Nanobody variants against a Hypocreales protein

The target is a ribosomal protein/NADH dehydrogenase domain-containing protein from Hypocreales: MSAKFAFAKSLKEVRFLFCQTSEQSAAVRSFLTKQYPAIKQANPNTPILLREAAGTLPKVYARFDFGTEKSQSLEGLSDKQIEDTVSGLVTKA

The starting nanobody, numbered sequentially along its chain: QVQLQESGGGLVQPGGSLRLSCAASGFTPSDSTMYWVRQAPEKGLEWVSTILILLGAAYYKDSVKGRFTVSRDNAKNTLYLQMNSLKPEDAAQYYCATDDEYGGGGGIYRGQGTQVTVSS

Computed backbone of the complex, before any changes:
Amino acid sequence: MSAKFAFAKSLKEVRFLFCQTSEQSAAVRSFLTKQYPAIKQANPNTPILLREAAGTLPKVYARFDFGTEKSQSLEGLSDKQIEDTVSGLVTKA
Amino acid sequence: QVQLQESGGGLVQPGGSLRLSCAASGFTPSDSTMYWVRQAPEKGLEWVSTILILLGAAYYKDSVKGRFTVSRDNAKNTLYLQMNSLKPEDAAQYYCATDDEYGGGGGIYRGQGTQVTVSS
């Protein structure tokens, strides 16, 4: 699936924020279990930060050239919706 | 300043074991997505394993699952990779790495690596 998660050249980092145990983050944890290996292998030179914090709601951030940052809540999304959201955020500058 | 020093590489026979260590400094444990990558001659970097800090969730490349175990001693800020049942295809220079947002400029830090050789 390398093309689906081929990061835009302007992307400087991706950060996932999620709770390590909560039900609200269960889908994000499942997504990362299934897809993080492929994403990191396809983009070994782009930082991918997995930030665990108790009680936090799940969110993804993408930081681009010139300090531009985009983010999207992942709350309530299914694995597939998370996949599509993340792919759209990281492959489109 | 982030500094990473790998050790523990060497020559082993197929089926043998090695334990790699990575001494890390210059970042806080709460930031750390730490991981192992490897590079064989004439190949690109290949991600091997990542470990998270809080509950120690670990991710593995499919070809090493069940044979490699990543672990972390947060008090010593040290990352380990236990490699069992080594195969010739595991031979590579192994690097410890972190995607540290607090490092100021790079985002990705790797040490100088430690060589793993598997004789057939």

All structures and outcomes here are computed predictions, and none has been measured in an experiment.

I'm thinking about I108Y for the binder. Is it worth it?

Result: Probably not; binding is predicted to fall. Ile108, in the binder's CDR3, rests against target Asn45 and Pro47. With tyrosine there, the design has no reliable modelled position on the target, perhaps because the ring is too bulky. The starting design remains the baseline.

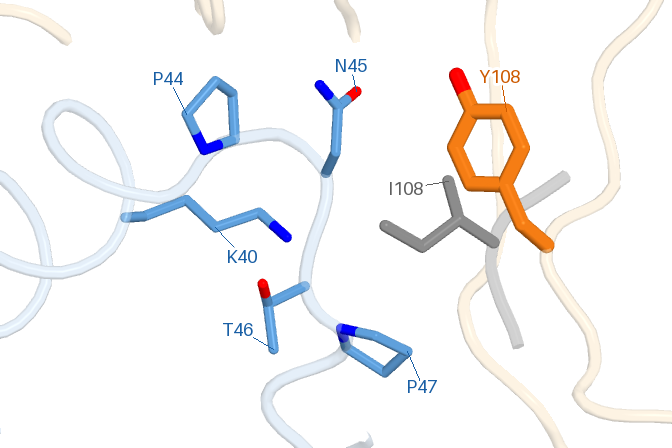
I108Y beside target Asn45, Thr46 and Pro47, with the old side chain gray, the new one orange and target residues blue. Throughout, dashed lines are the polar contacts of just the one model drawn; a bond that most other predictions lack is treated as absent in the text.

Pick the right word for the I108F design's binding: stronger or weaker?

Result: Weaker, by prediction. The fit of binder Ile108 against target Asn45 and Pro47 again gives way to an uncertain complex. Phenylalanine lacks tyrosine's hydroxyl, so the large ring they share is the likelier problem. Ile108 stays.

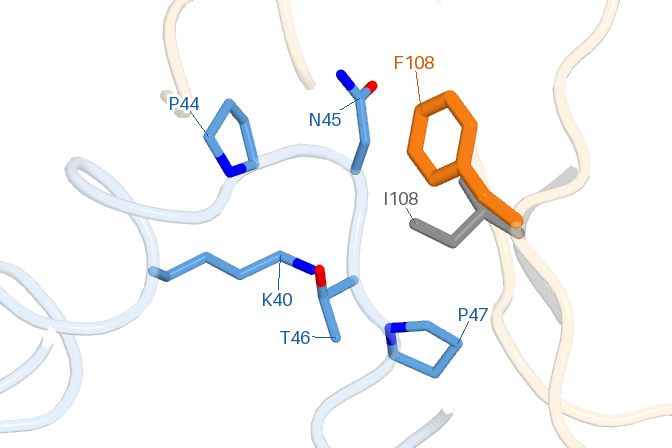
I108F beside target Asn45, Thr46 and Pro47.

Would ordering D31T+Y102W give me a better binder than I have now?

Result: No, an equivalent binder is expected. Binder Asp31 in CDR1 and Tyr102 in CDR3 only graze target Arg51, and neither replacement holds a steady contact. Framework Trp47 gains some packing against target Gln41. Both swapped positions seem peripheral in this design, and neither swap is kept.

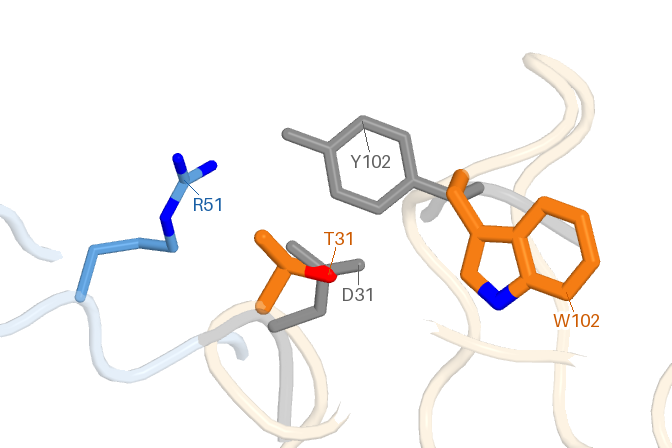
D31T+Y102W with target Arg51.

Before I put L54F+D99P on the order sheet, does it hurt binding?

Result: Yes, predicted binding suffers. In the baseline, CDR2 Leu54 meets target Glu52 through packing and a backbone hydrogen bond. CDR3 Asp99 forms a salt bridge with target Lys40, lies against Pro47 and hydrogen bonds to the Ile48 backbone. The new design cannot be placed with confidence. Proline cannot supply aspartate's polar interactions, a plausible cause, but the effects of the two swaps cannot be separated. Both are dropped.

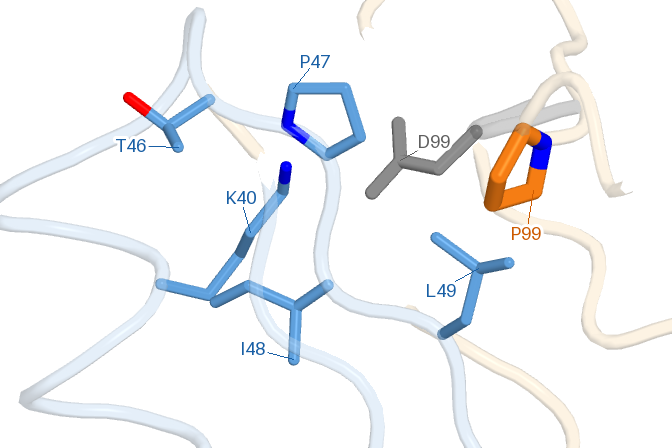
D99P among target Lys40, Pro47 and Ile48.

I'm considering L54H. Is it worth making?

Result: Not for binding; no real change is expected. Like leucine, binder His54 lies against target Glu52 and keeps the backbone hydrogen bond, which may explain the tie. Elsewhere, binder Tyr59 picks up contact with target Pro37. The baseline keeps Leu54.

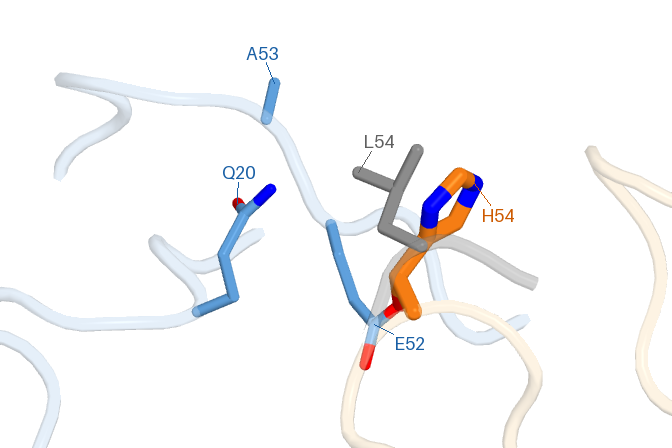
L54H near target Gln20, Glu52 and Ala53.

Which word fits the binding of S30Q+D99Y: stronger or weaker?

Result: Weaker, as modelled. Binder Ser30 in CDR1 has no lasting target contact, whereas Asp99 pairs with target Lys40 and bonds to the Ile48 backbone. After the swaps, no dependable complex emerges. Trading a small acid for a large neutral ring is the likelier cause, though this design does not isolate it. The baseline stands.

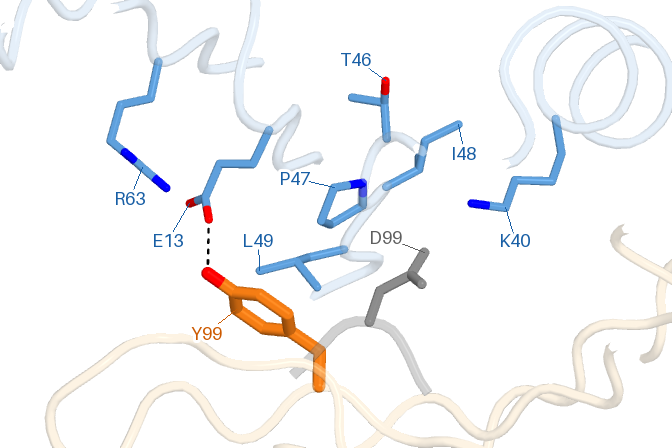
D99Y among target Lys40, Pro47, Ile48 and Leu49.

Would I53F give me a better binder than the baseline?

Result: Yes, a better binder is predicted. Ile53 in CDR2 only brushes target Glu52, and phenylalanine does the same, so the contacts do not explain the gain. I53F joins the baseline.

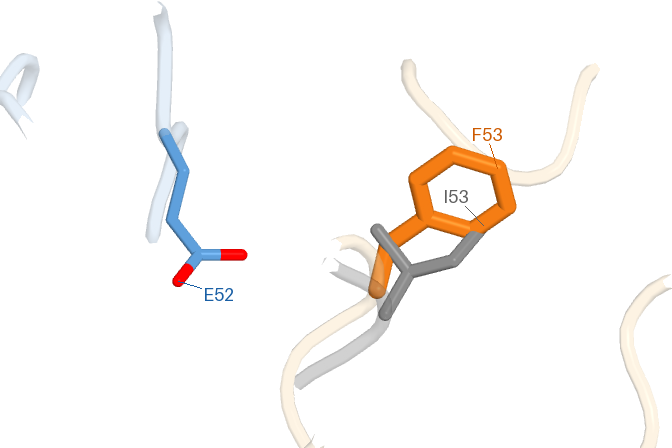
I53F next to target Glu52.

Before I order Y35F, tell me: does it hurt binding?

Result: Yes, binding is expected to suffer. CDR1 Tyr35 both leans on target Lys40 and hydrogen bonds to it. Phenylalanine preserves the packing but has no hydroxyl for the bond, which suggests that this polar tip matters. Binder Glu101 also loses its salt bridge to target Arg51, and binder Ile108 its contact with target Thr46. Tyr35 stays.

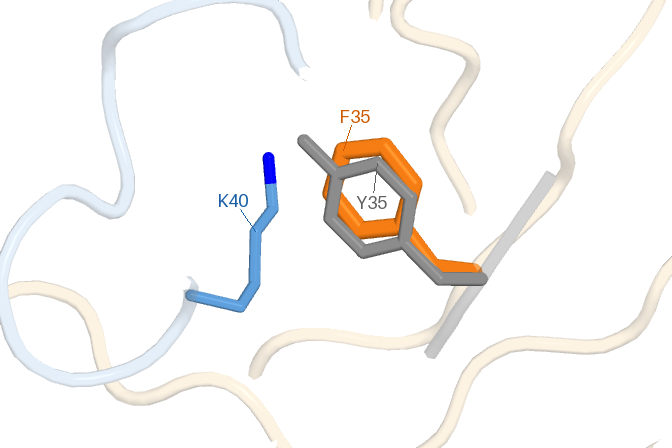
Y35F next to target Lys40.

I'm thinking about S32D. Is it worthwhile?

Result: Probably not; a drop in binding is predicted. Neither serine nor aspartate at this CDR1 position touches the target steadily, so the effect looks indirect. Binder Tyr35 loses its hydrogen bond to target Lys40, binder Trp47 trades its backbone hydrogen bond to target Gln41 for packing, and binder Ile108 parts from target Asn45. Ser32 is retained.

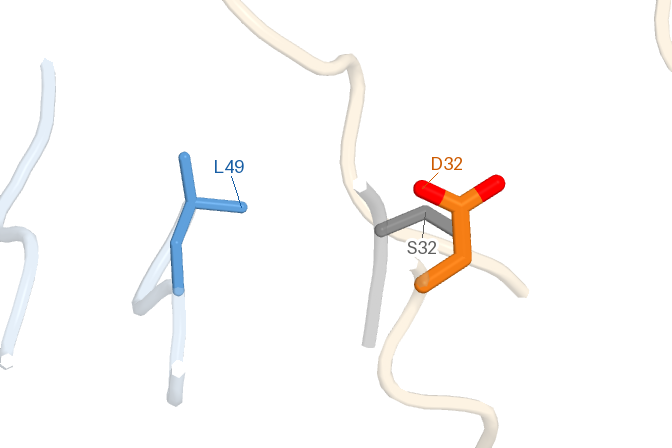
S32D with target Leu49.

Pick the word for binding with L52I: stronger or weaker?

Result: Far weaker, by prediction. CDR2 Leu52 nestles against target Phe18, Leu50 and Glu52, while isoleucine reaches only Leu50. Binder Leu54 also loses both its interactions with target Glu52, and binder Trp47 its backbone hydrogen bond to target Gln41. Isoleucine is just as large but branches closer to the backbone, so shape appears to count here. Leu52 stays.

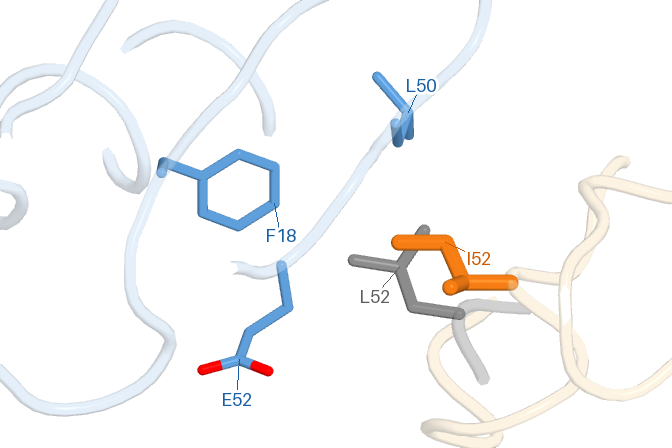
L52I among target Phe18, Leu50 and Glu52.

Would ordering G105R get me a better binder?

Result: Yes, the computed binding improves. Neither glycine nor arginine at this CDR3 position keeps a contact with the target, leaving the gain unexplained. G105R is carried forward alongside I53F.

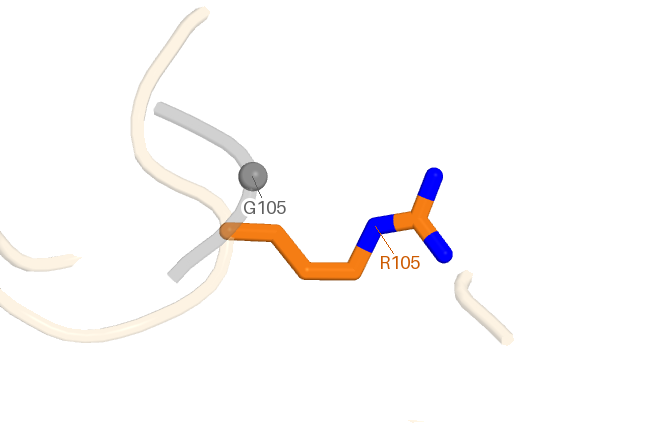
G105R, with no target residue close enough to draw.

Before D100A+I108V goes on the order sheet, does it hurt binding?

Result: No, it is predicted to help. In CDR3, Asp100 skims target Glu13 and Leu49, while alanine skims only Leu49. Binder Val108 keeps isoleucine's packing against target Asn45, Thr46 and Pro47. Binder Thr33 now meets target Leu50, and binder Leu45 and Gly106 gain backbone hydrogen bonds to target Gln41 and Glu13, respectively. Removing an acid near Glu13 may ease repulsion, and valine may fit where rings do not, but neither swap can be credited alone. Both enter the baseline.

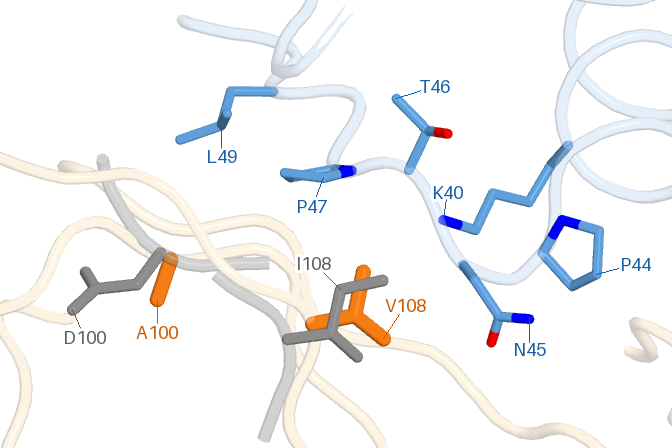
D100A+I108V with target Asn45, Thr46, Pro47 and Leu49.

I'm weighing L54I for the binder. Is it worth it?

Result: Probably not; binding is predicted to decline. Binder Ile54 retains leucine's packing against target Gln20 and Glu52, along with the backbone hydrogen bond to Glu52, so the contacts offer no explanation. Leu54 remains.

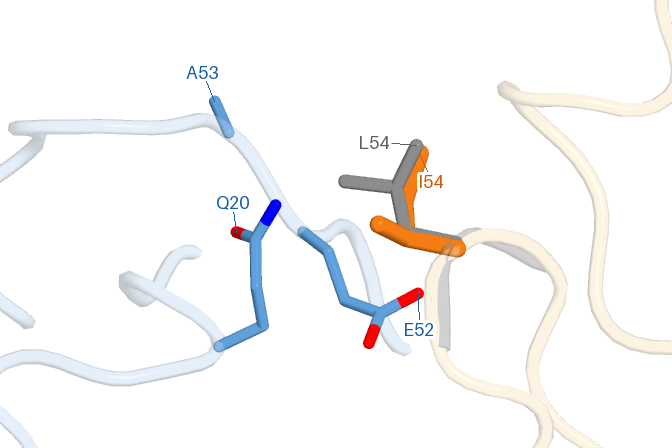
L54I near target Gln20, Glu52 and Ala53.

Which describes the D99N design's binding: stronger or weaker?

Result: Much weaker, as modelled. Binder Asn99 still touches target Pro47 and bonds to the Ile48 backbone, and it adds contact with Leu49, but the salt bridge to Lys40 is gone. Binder Tyr35 and Leu45 lose their hydrogen bonds to target Lys40 and Gln41, and binder Tyr59 gains contact with target Leu50 as binder Thr33 loses it. Since asparagine is close to aspartate in size, the negative charge is probably what matters, consistent with the proline and tyrosine designs. Asp99 stays.

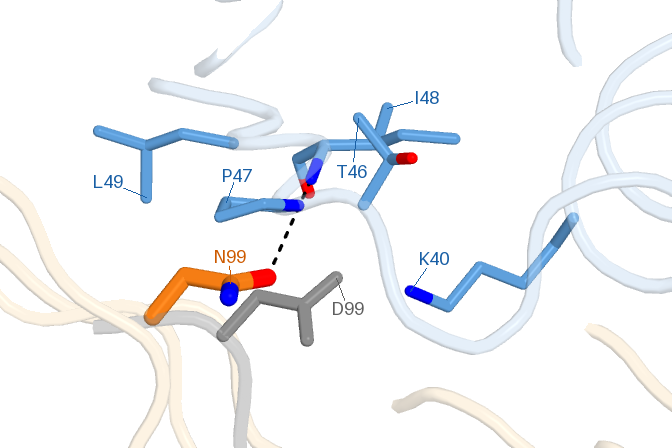
D99N among target Lys40, Pro47, Ile48 and Leu49.

Would L54N give me a better binder than I have now?

Result: No, a worse binder is expected. Binder Asn54 keeps both interactions with target Glu52 but no longer reaches Gln20. That may contribute, though it cannot be the whole story at this position, since isoleucine keeps the contact and also falls behind. The baseline is unchanged.

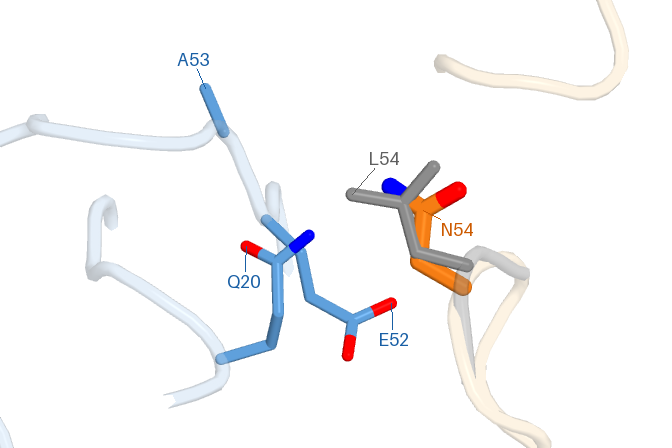
L54N near target Gln20, Glu52 and Ala53.

Before I order P29F, does it hurt binding to the target?

Result: No, it is expected to help. Neither residue at this CDR1 position has a steady target contact. Elsewhere, binder Leu52 gains packing against target Phe18 and loses it against Leu50, binder Phe53 settles onto target Glu52, and binder Asp31 stops packing against target Arg51. Replacing a rigid proline may let the loops adjust. P29F is kept.

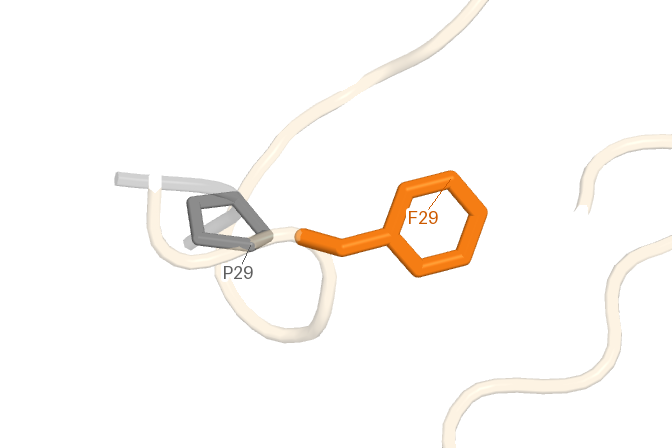
P29F, with no target residue near enough to show.

The best design overall carries P29F+I53F+D100A+G105R+I108V and is predicted to bind far better than the start, with a confidently modelled interface. Its sequence is: QVQLQESGGGLVQPGGSLRLSCAASGFTFSDSTMYWVRQAPEKGLEWVSTILFLLGAAYYKDSVKGRFTVSRDNAKNTLYLQMNSLKPEDAAQYYCATDAEYGGRGGVYRGQGTQVTVSS

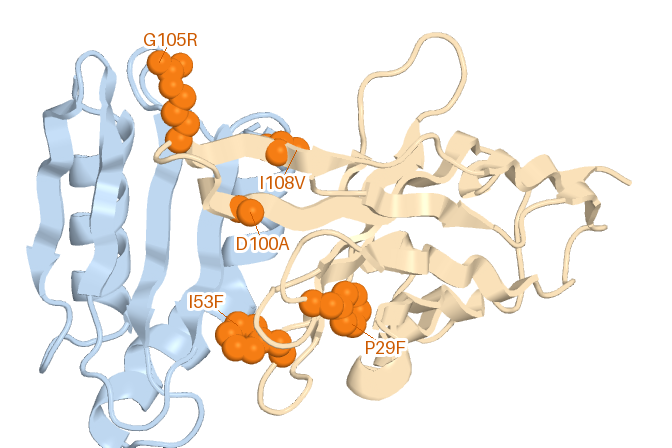
The whole final complex, with the target pale blue, the binder pale orange and side chains that differ from the start as orange spheres.

What does this target want from a binder?

Around target Lys40, the predictions favor a negatively charged aspartate at binder position 99 and a tyrosine, with its hydroxyl, at 35. Near target Phe18, Gln20 and Glu52, they favor leucine at binder positions 52 and 54, with histidine a match at 54 in the starting design. Against target Asn45 to Pro47, they favor a compact aliphatic side chain at 108, valine or isoleucine. Binder Trp47, Thr50 and Tyr59 cover the helical surface around target Tyr36, though no swap tests them.

The predictions also favor binder Phe29, Phe53 and Arg105, and Ala100 together with Val108, for reasons that direct contacts leave unclear. They argue against removing the charge at 99 or the hydroxyl at 35, and against an aromatic ring at 108, aspartate at 32, isoleucine at 52, and isoleucine or asparagine at 54.